User: The target is cysteine-rich secretory protein 2 from Pancrustacea: MDKSLYFLLIASLFMSSRTWRYDRKPRLFGDKVSMKAILPRHRRVQERIVELHNRMRSLVQPPPSNMLVMRWEKSAARAAQKWADSCRLLEHSSVDQRWHDQLGACGQNIFISTHRVPWLFALRTWYMEKENFLFGGDNATAAEHGHYLQMVWASSHKVGCGLAHCKHSPKKEYYSYVCNYCPIGNDPRYLSRPYRRGRPCSACPGHCRLKASACHQEDECQSNSCTGPDCVSRTCPDPDLKCSTGRLCTNACPTVDLWSNCKELHKTWASWLCHSRGLAGRQRREACKATCSCKGLIY

The starting minibinder is: MSKRREEKIEKLDELLSSLAKNPNSSVIDMRLEFKDYEELLRLIRYVISKLRKIIKKGRTVKIKIYVEDNVLLIWIKVS

Predicted starting complex, target first:
């Protein structure tokens, strides 16, 4: 064995132990994790997946001014489950197989494990791609950060997940965890800015939902402003994390733009884009439906 | 003992071969129990050797290796 390889392995093991917090590695895996605890067809699993996404979206740094609340989406979940059941190792489904009738293309994150793990571990594995991610920098790529970027993409507000136990043979047995996100994130032009930086909810005045995170100590979960029915509970998602107000925007656009330049076209040609008569006018309006109809909403 | 080690390597080979054949960006997590330091190093060396073949095909590989108790945790991303 090469001494250089041996030294690198020892150094990697030592350095890696410092990056694995107890909440980053599963306390339970394999036989200690039941299928009932992880199958997304169960409502408790769906609620946990959504809760974990919203916790992570509320805790990004720098803070987000326009982060939408993520909600469960049954059609995205059916598509994700169908893809997981196909057991095509490490393949992403086609755009058609993850198309949402109202929200267009959906993004997809895939996690493979040889053992059952809690959804928290799969989600944190994707989320931890934020290591070495510099908000607003020039090194963000879909290949390096794409799972994290999709999870925290401000305008993606629907999620649906599936899980399959794939057993091709005794030598090829694994668990496939699949999540679809609608609308799709990770626009190549904005990879370094998956959300707008700023005071939480400052981009959605009047549409801010306080979602407290579970804490061991309630006084560590500060609500800076909470006046109304949206201030219903305080929870801390993780005992090692500072509590957050969980301030997320609720004013999602119910549709999507299909063209990448809808906003630019609208700046110059708003009437031509959104108010033209005839077949061509309808086609433009449908291709830029969010730009034409979602003023004051996040898209 | 040698049969158990061969079974772990065969399972690992099936997953890594599928990873090598897939052209898409992919993330996998592998969890391997080991009994001693010698088995740990053998498993790590095997994984690295298989990933080098993927790198030779011009693909980018990231690997994170962690050890907790008697479990080897290997996270792999191929781009």
């Amino acid at each position: 064995m090469d001494k250089s390889l041996y030294f690198l392995l020892i150094a990697s093991l030592f350095m890696s132990s410092r990056t694995w917090r107890y909440d980053r590695k599963p306390r339970l895996f394999g036989d200690k994790v039941s299928m009932k605890a992880i199958l997304p067809r169960h409502r408790r699993v769906q609620e946990r997946i959504v809760e974990l996404h919203n916790r992570m979206r509320s805790l990004v740094q720098p803070p987000p001014s326009n982060m939408l609340v993520m909600r469960w989406e049954k059609s995205a979940a059916r598509a994700a489950q169908k893809w997981a059941d196909s057991c095509r190792l490490l393949e992403h489904s086609s755009v058609d197989q993850r198309w949402h009738d109202q929200l267009g293309a959906c993004g997809q994150n895939i996690f493979i494990s040889t053992h059952r793990v809690p959804w928290l571990f799969a989600l944190r594995t994707w989320y931890m791609e934020k290591e070495n991610f510099l908000f607003g920098g020039d090194n963000a790529t879909a290949a390096e950060h794409g799972h994290y970027l999709q999870m925290v993409w401000a305008s993606s507000h629907k999620v649906g997940c599936g899980l399959a136990h794939c057993k091709h043979s005794p030598k090829k047995e694994y668990y496939s965890y699949v999540c679809n996100y609608c609308p799709i994130g990770n626009d190549p032009r904005y990879l370094s800015r998956p959300y707008r930086r700023g005071r939480p909810c400052s981009a959605c005045p009047g549409h801010c939902r306080l979602k407290a995170s579970a804490c061991h100590q309630e006084d560590e979960c500060q609500s800076n402003s909470c006046t109304g029915p949206d201030c219903v509970s305080r929870t801390c998602p993780d005992p090692d994390l500072k509590c957050s107000t969980g301030r997320l925007c609720t004013n999602a656009c119910p549709t999507v733009d299909l063209w990448s330049n809808c906003k630019e076209l609208h700046k110059t040609w708003a009437s031509w884009l959104c108010h033209s008569r005839g077949l061509a006018g309808r086609q433009r309006r449908e291709a830029c439906k969010a730009t034409c109809s979602c003023k004051g909403l996040i898209y | 003992m040698s049969k158990r080690r061969e079974e772990k390597i065969e399972k690992l080979d099936e997953l890594l071969s599928s990873l090598a054949k897939n052209p898409n960006s992919s993330v996998i997590d592998m969890r391997l129990e080991f009994k001693d330091y010698e088995e740990l190093l053998r498993l790590i060396r095997y994984v690295i050797s298989k990933l080098r073949k993927i790198i030779k095909k011009g693909r980018t590989v990231k690997i994170k290796i962690y050890v907790e108790d008697n479990v080897l945790l290997i996270w792999i991303k191929v781009s």

Expert: Every structure and binding outcome here is computed, and none is measured.

User: The first trial makes the binder mutations N22->W and I28->Y. Where does this variant stand in predicted binding relative to the parent, meaning the best design so far?

Expert: Behind it. In the parent, loop residue N22 hydrogen-bonds to the backbone of target L90, while I28, on strand 1, rests against target L90 and I112. The variant has no reliable predicted placement, so its contacts are unknown. Two large rings may crowd this spot, but neither can be blamed alone.

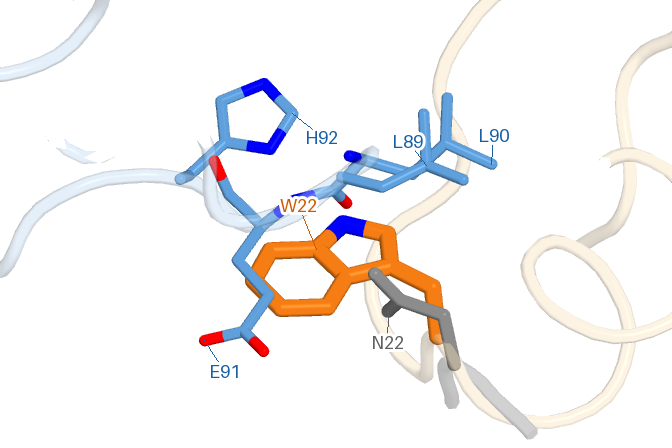
N22->W laid onto the parent's pose near target L89, L90, E91 and H92, with the old side chain gray, the new one orange and target residues blue. Throughout, dashed lines are the polar contacts of just the one model drawn; the description keeps to bonds found in a majority of the models.

User: Would you expect I28->K to destabilise the complex?

Expert: Yes, it is likely destabilised. Again the binder cannot be placed with confidence. Lysine brings a charge to where isoleucine meets target L90 and I112, and those hydrophobic neighbours probably compensate poorly for the water it would shed.

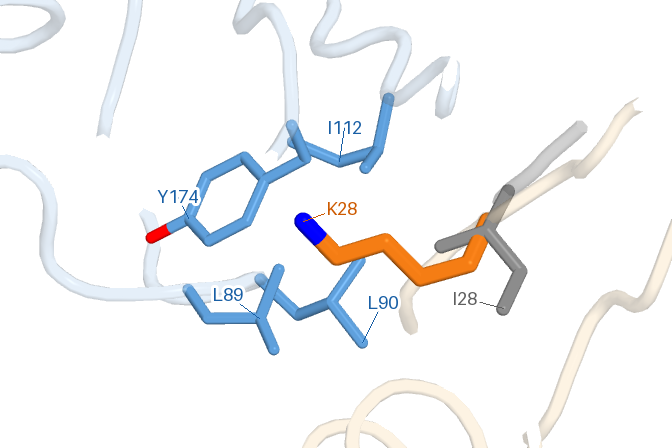
I28->K laid onto the parent's pose near target L89, L90, I112 and Y174.

User: Tell me if L19->K with I28->L compromises binding.

Expert: Yes, predicted binding is compromised. L19, on helix 1, and I28 both touch target L90 in the parent, and the variant yields no dependable pose. The new charge or the altered branching could each disturb that hydrophobic cluster.

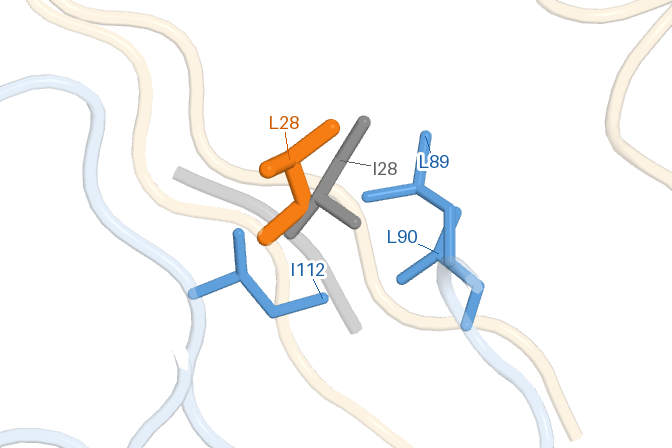
I28->L near target L89, L90 and I112.

User: Would L15->A hurt the binder's grip on the target?

Expert: Yes, it is predicted to weaken binding. L15, on helix 1, only grazes target L89 and T114, yet with alanine the binding arrangement becomes uncertain. Its bulk may matter more than those light contacts suggest, perhaps by supporting the helix against the rest of the binder.

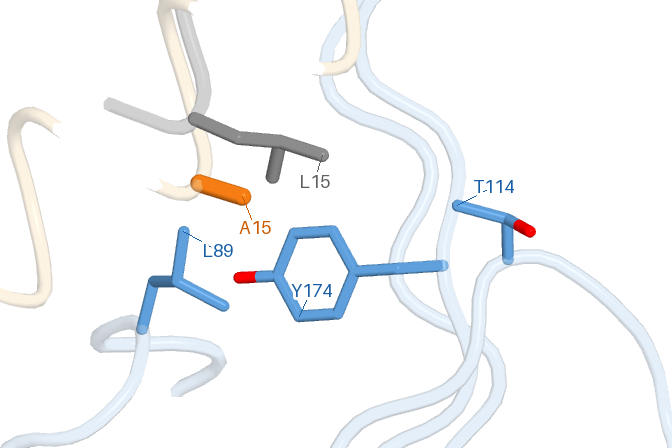
L15->A near target L89, T114 and Y174.

User: Where does S18->A with D29->L stand relative to the parent?

Expert: Far ahead in predicted binding, and it becomes the new parent. On helix 1, A18 keeps serine's contact with target L89. On strand 1, L29 gives up aspartate's hydrogen bond to target S113 but retains the backbone pairing with target I112 and T114. It still touches target F111, S113 and F121, and now reaches target F29. Binder S25 and S79 also gain hydrogen bonds to the backbone of target A143.

Leucine plausibly suits these aromatic surroundings better than a charged group, and alanine favours helices, though the trial cannot divide the credit.

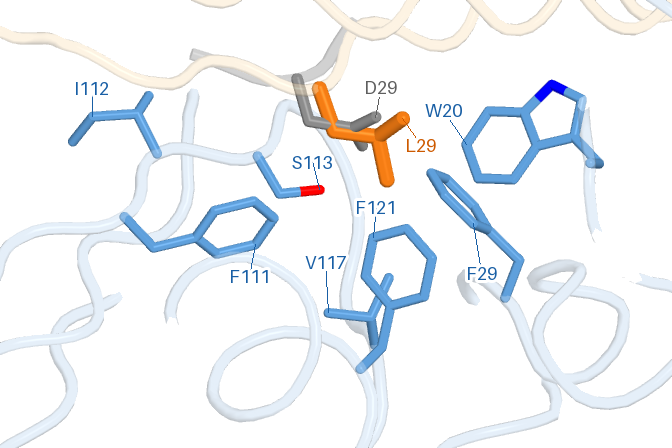
D29->L near target F29, F111, I112, S113 and F121.

User: Would you expect L15->F to destabilise the complex?

Expert: No, it is likely stabilised, and F15 is carried forward. Where leucine in this parent touches target L89, the ring also reaches target T114 and Y174. Binder E14 gains contact with target K171, while binder S79 loses a hydrogen bond to target E144. Given the setback with alanine, position 15 seems to reward hydrophobic bulk.

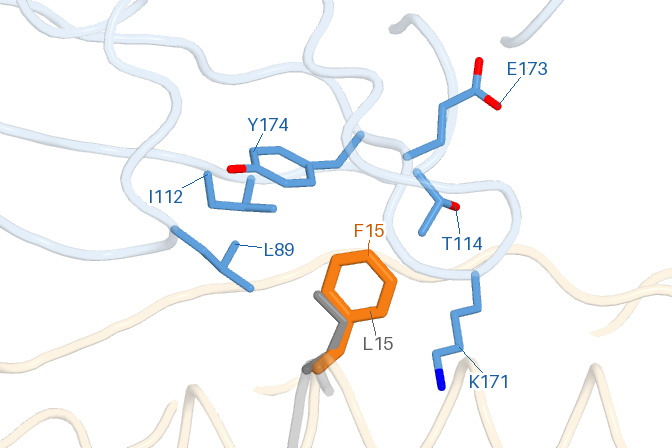
L15->F near target L89, T114, K171 and Y174.

User: Tell me if E14->K with I28->L compromises binding.

Expert: Yes, binding is predicted to suffer. E14, on helix 1, lies against target K171, whereas lysine only brushes target L89, K171 and K172, possibly repelled by the like charges. L28 keeps target I112 but loses L90. Either change could account for the decline.

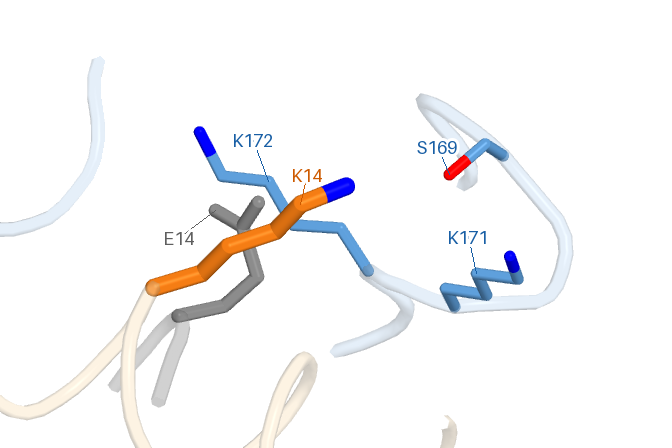
E14->K near target S169, K171 and K172.

User: Would V61->M with K62->S hurt the binder's grip?

Expert: Yes, the predicted grip is much weaker. Both sit on strand 2. Position 61 has no stable target contact before or after, while K62 forms a salt bridge with target E144 that serine cannot replace. Binder E14 also loses target K171, and binder L73 loses target P26. The missing charge pair is a plausible cause, but methionine could also disturb the binder's fold.

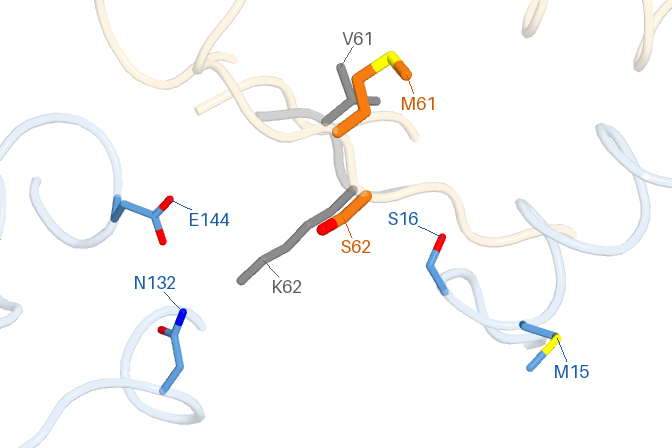
V61->M and K62->S near target M15, S16, N132 and E144.

User: Where does S25->T with V27->I stand relative to the parent?

Expert: Ahead in predicted binding, so both mutations join the parent. In the loop, S25 touches target A143 and hydrogen-bonds to its backbone, whereas T25 leans on target H147 instead. On strand 1, I27 keeps valine's contacts with target F111 and T125 and adds H147, although valine's backbone pairing with target I112 no longer appears. Binder L73 also loses the parent's contact with target P26. The slightly larger side chains may fill the space beside H147 better, but their separate effects are unknown.

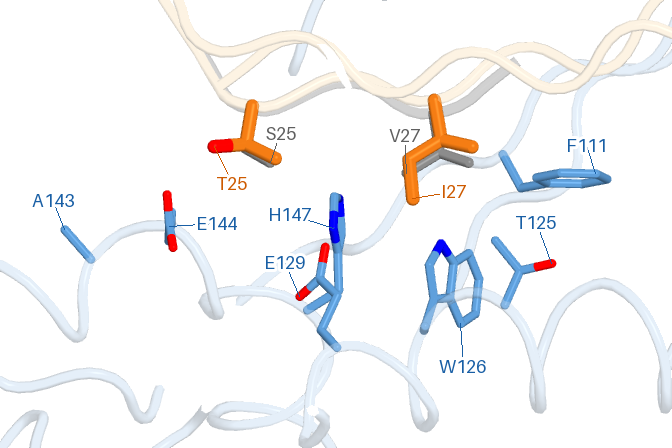
S25->T and V27->I near target F111, T125, A143 and H147.

User: Would you expect Y46->F with R52->Q to destabilise the complex?

Expert: No, its stability likely stays about the same, and the parent is kept. Both positions are on helix 2 and make no lasting target contact in either design, which probably explains why losing a hydroxyl and a charge matters so little.

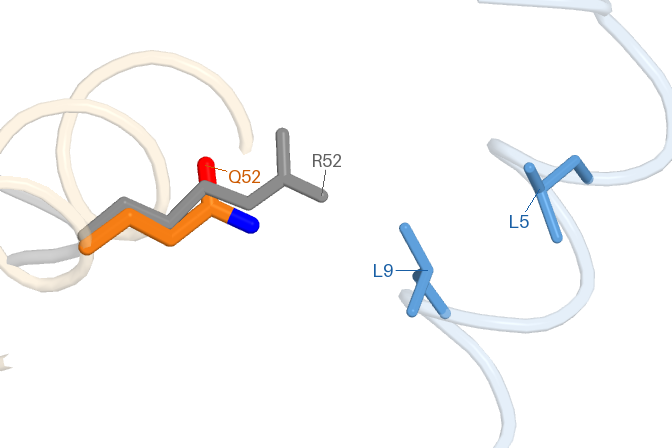
R52->Q near target L5 and L9.

User: Tell me if L41->N compromises binding.

Expert: Yes, predicted binding is compromised, and L41 stays. This helix 2 position touches target Y6 with either side chain, so a lost contact is not the explanation. A polar amide may be a poorer partner for the ring, and asparagine is also less favourable in a helix.

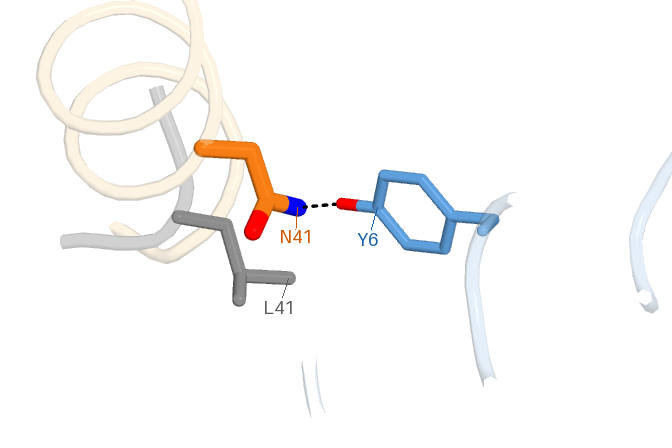
L41->N near target Y6.

User: Would L29->F hurt the binder's grip?

Expert: Yes, a weaker grip is expected. In this parent, L29 touches target F111, S113, H115 and F121. Phenylalanine keeps the backbone pairing, loses H115 and adds target W20, P26 and V117, while binder K11 gains a hydrogen bond to the backbone of target E173. The broader contact does not explain the decline, though the rigid ring may fit with some strain.

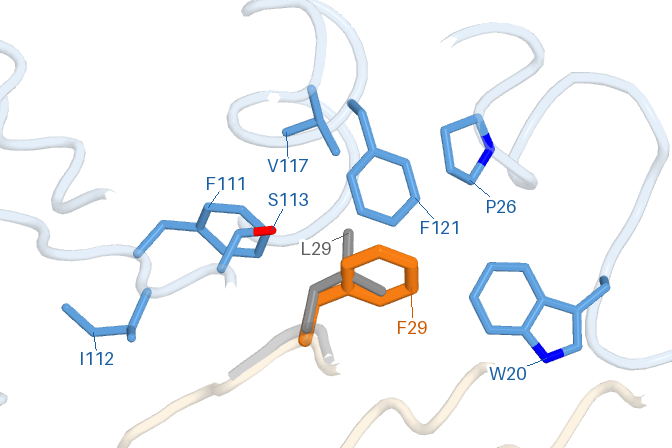
L29->F near target W20, P26, F111, S113, V117 and F121.

User: Where does L29->G stand relative to the parent?

Expert: Far behind in predicted binding, so leucine remains. Glycine preserves the backbone hydrogen bonds to target I112 and T114 but loses the packing against F111, S113, H115 and F121. It probably leaves a hollow and loosens the strand. Together with the phenylalanine result, this suggests a site suited to a medium-sized hydrophobic side chain.

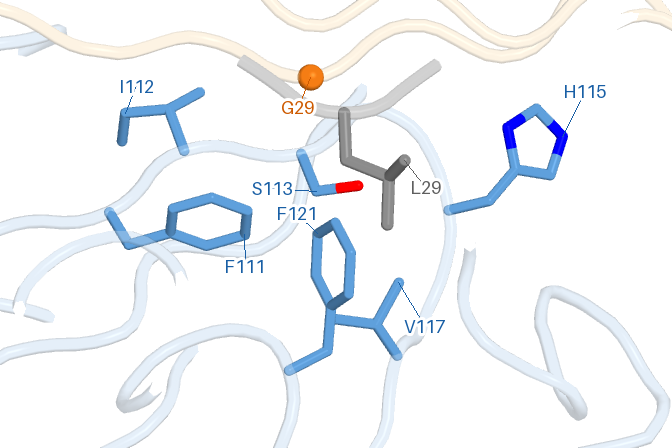
L29->G near target F111, I112, S113, H115 and F121.

User: Would you expect N24->H with M30->I to destabilise the complex?

Expert: No, predicted stability is roughly unchanged, and neither mutation is kept. In the loop, H24 settles against target H92, which asparagine only skims. On strand 1, I30 touches target T114 as methionine does. Binder L73 gains target K25 while binder E14 loses target K172, so small gains and losses may cancel.

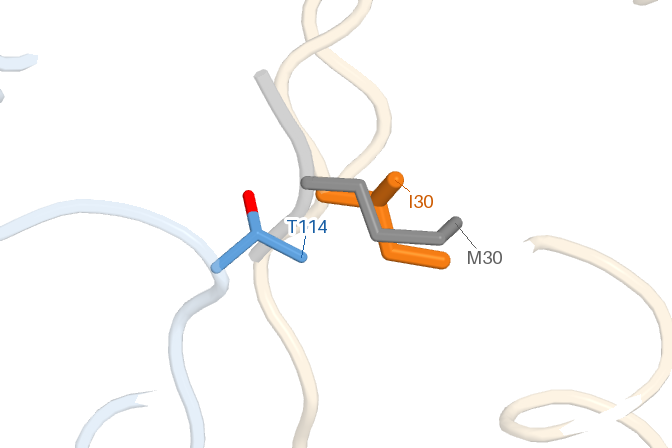
M30->I near target T114.

User: Tell me if N22->Q compromises binding.

Expert: No, predicted binding is intact at about the same level, and the parent stands. The longer amide trades the hydrogen bond to the backbone of target L90 for packing against L90 and E91, and binder E14 loses target K172. That hydrogen bond therefore appears replaceable.

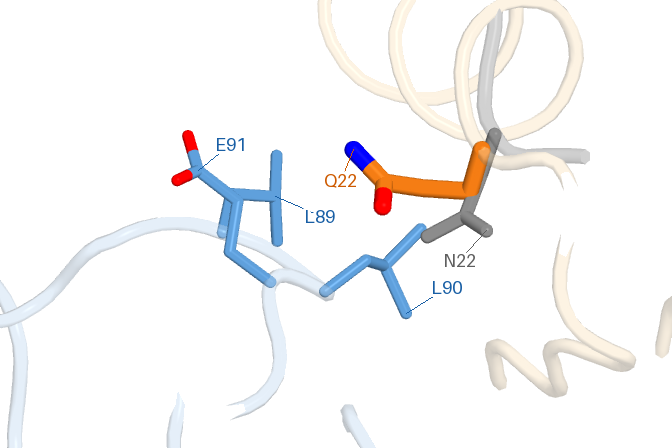
N22->Q near target L89, L90 and E91.

User: Would E68->D with L73->Y hurt the binder's grip?

Expert: Yes, it is predicted to weaken binding. On strand 2, D68 forms a salt bridge with target K25, which glutamate hardly reaches in this parent. On strand 3, Y73 touches target F29 just as leucine does. These contacts do not account for the loss, and neither mutation is tested alone.

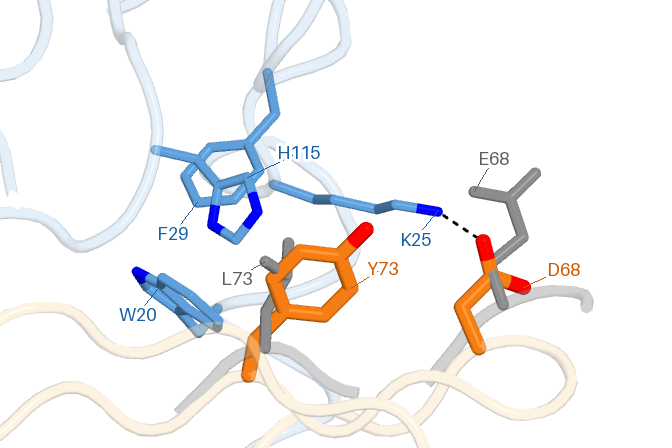
E68->D and L73->Y near target W20, K25, F29 and H115.

User: Which design is best overall?

Expert: The one carrying L15->F, S18->A, S25->T, V27->I and D29->L. It is predicted to bind far better than the start, with a confidently modelled interface.

Its sequence is: MSKRREEKIEKLDEFLSALAKNPNTSIILMRLEFKDYEELLRLIRYVISKLRKIIKKGRTVKIKIYVEDNVLLIWIKVS

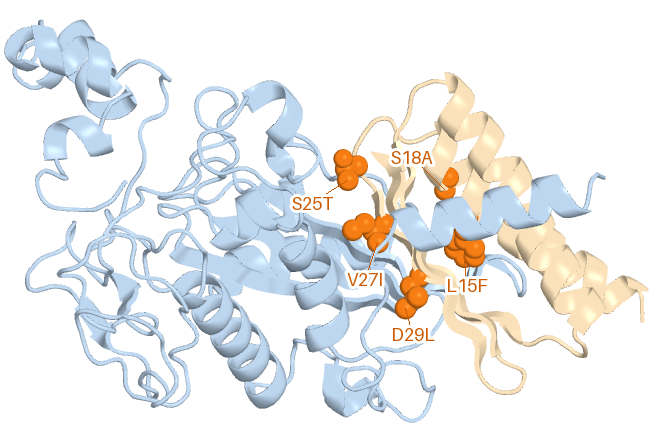
The whole final complex, with the target pale blue, the binder pale orange and side chains that differ from the start as orange spheres.

User: What does this target want from a binder?

Expert: The predictions favour a strand that pairs with the backbone of target I112 and T114, flanked by well-fitted hydrophobic side chains. Binder position 29 does best with leucine against target F111 and F121. Position 15 favours phenylalanine against target L89, T114 and Y174. Isoleucine at 28 is worth keeping, since every variant replacing it falls behind, though only lysine is tested alone. Binder A18 and L19 cover target L89 and L90, and T25 with I27 is favoured beside target H147.

Further out, the predictions favour leucine at binder 41 against target Y6. Less certainly, they support keeping binder E14 near the target's lysines and binder K62 near its glutamates, with E131 as the partner in the final model. Binder W75 on target F121 and T125, and K77 paired with target E129, also contribute contacts but are untested. The substitutions tried at binder 22 alone, at 24 with 30, and at 46 with 52 make little difference.

The predictions argue against shrinking binder position 15 or 29 to alanine and glycine respectively, a phenylalanine at 29, a lysine at 28 and an asparagine at 41. Added contacts or a new salt bridge alone do not guarantee better predicted binding.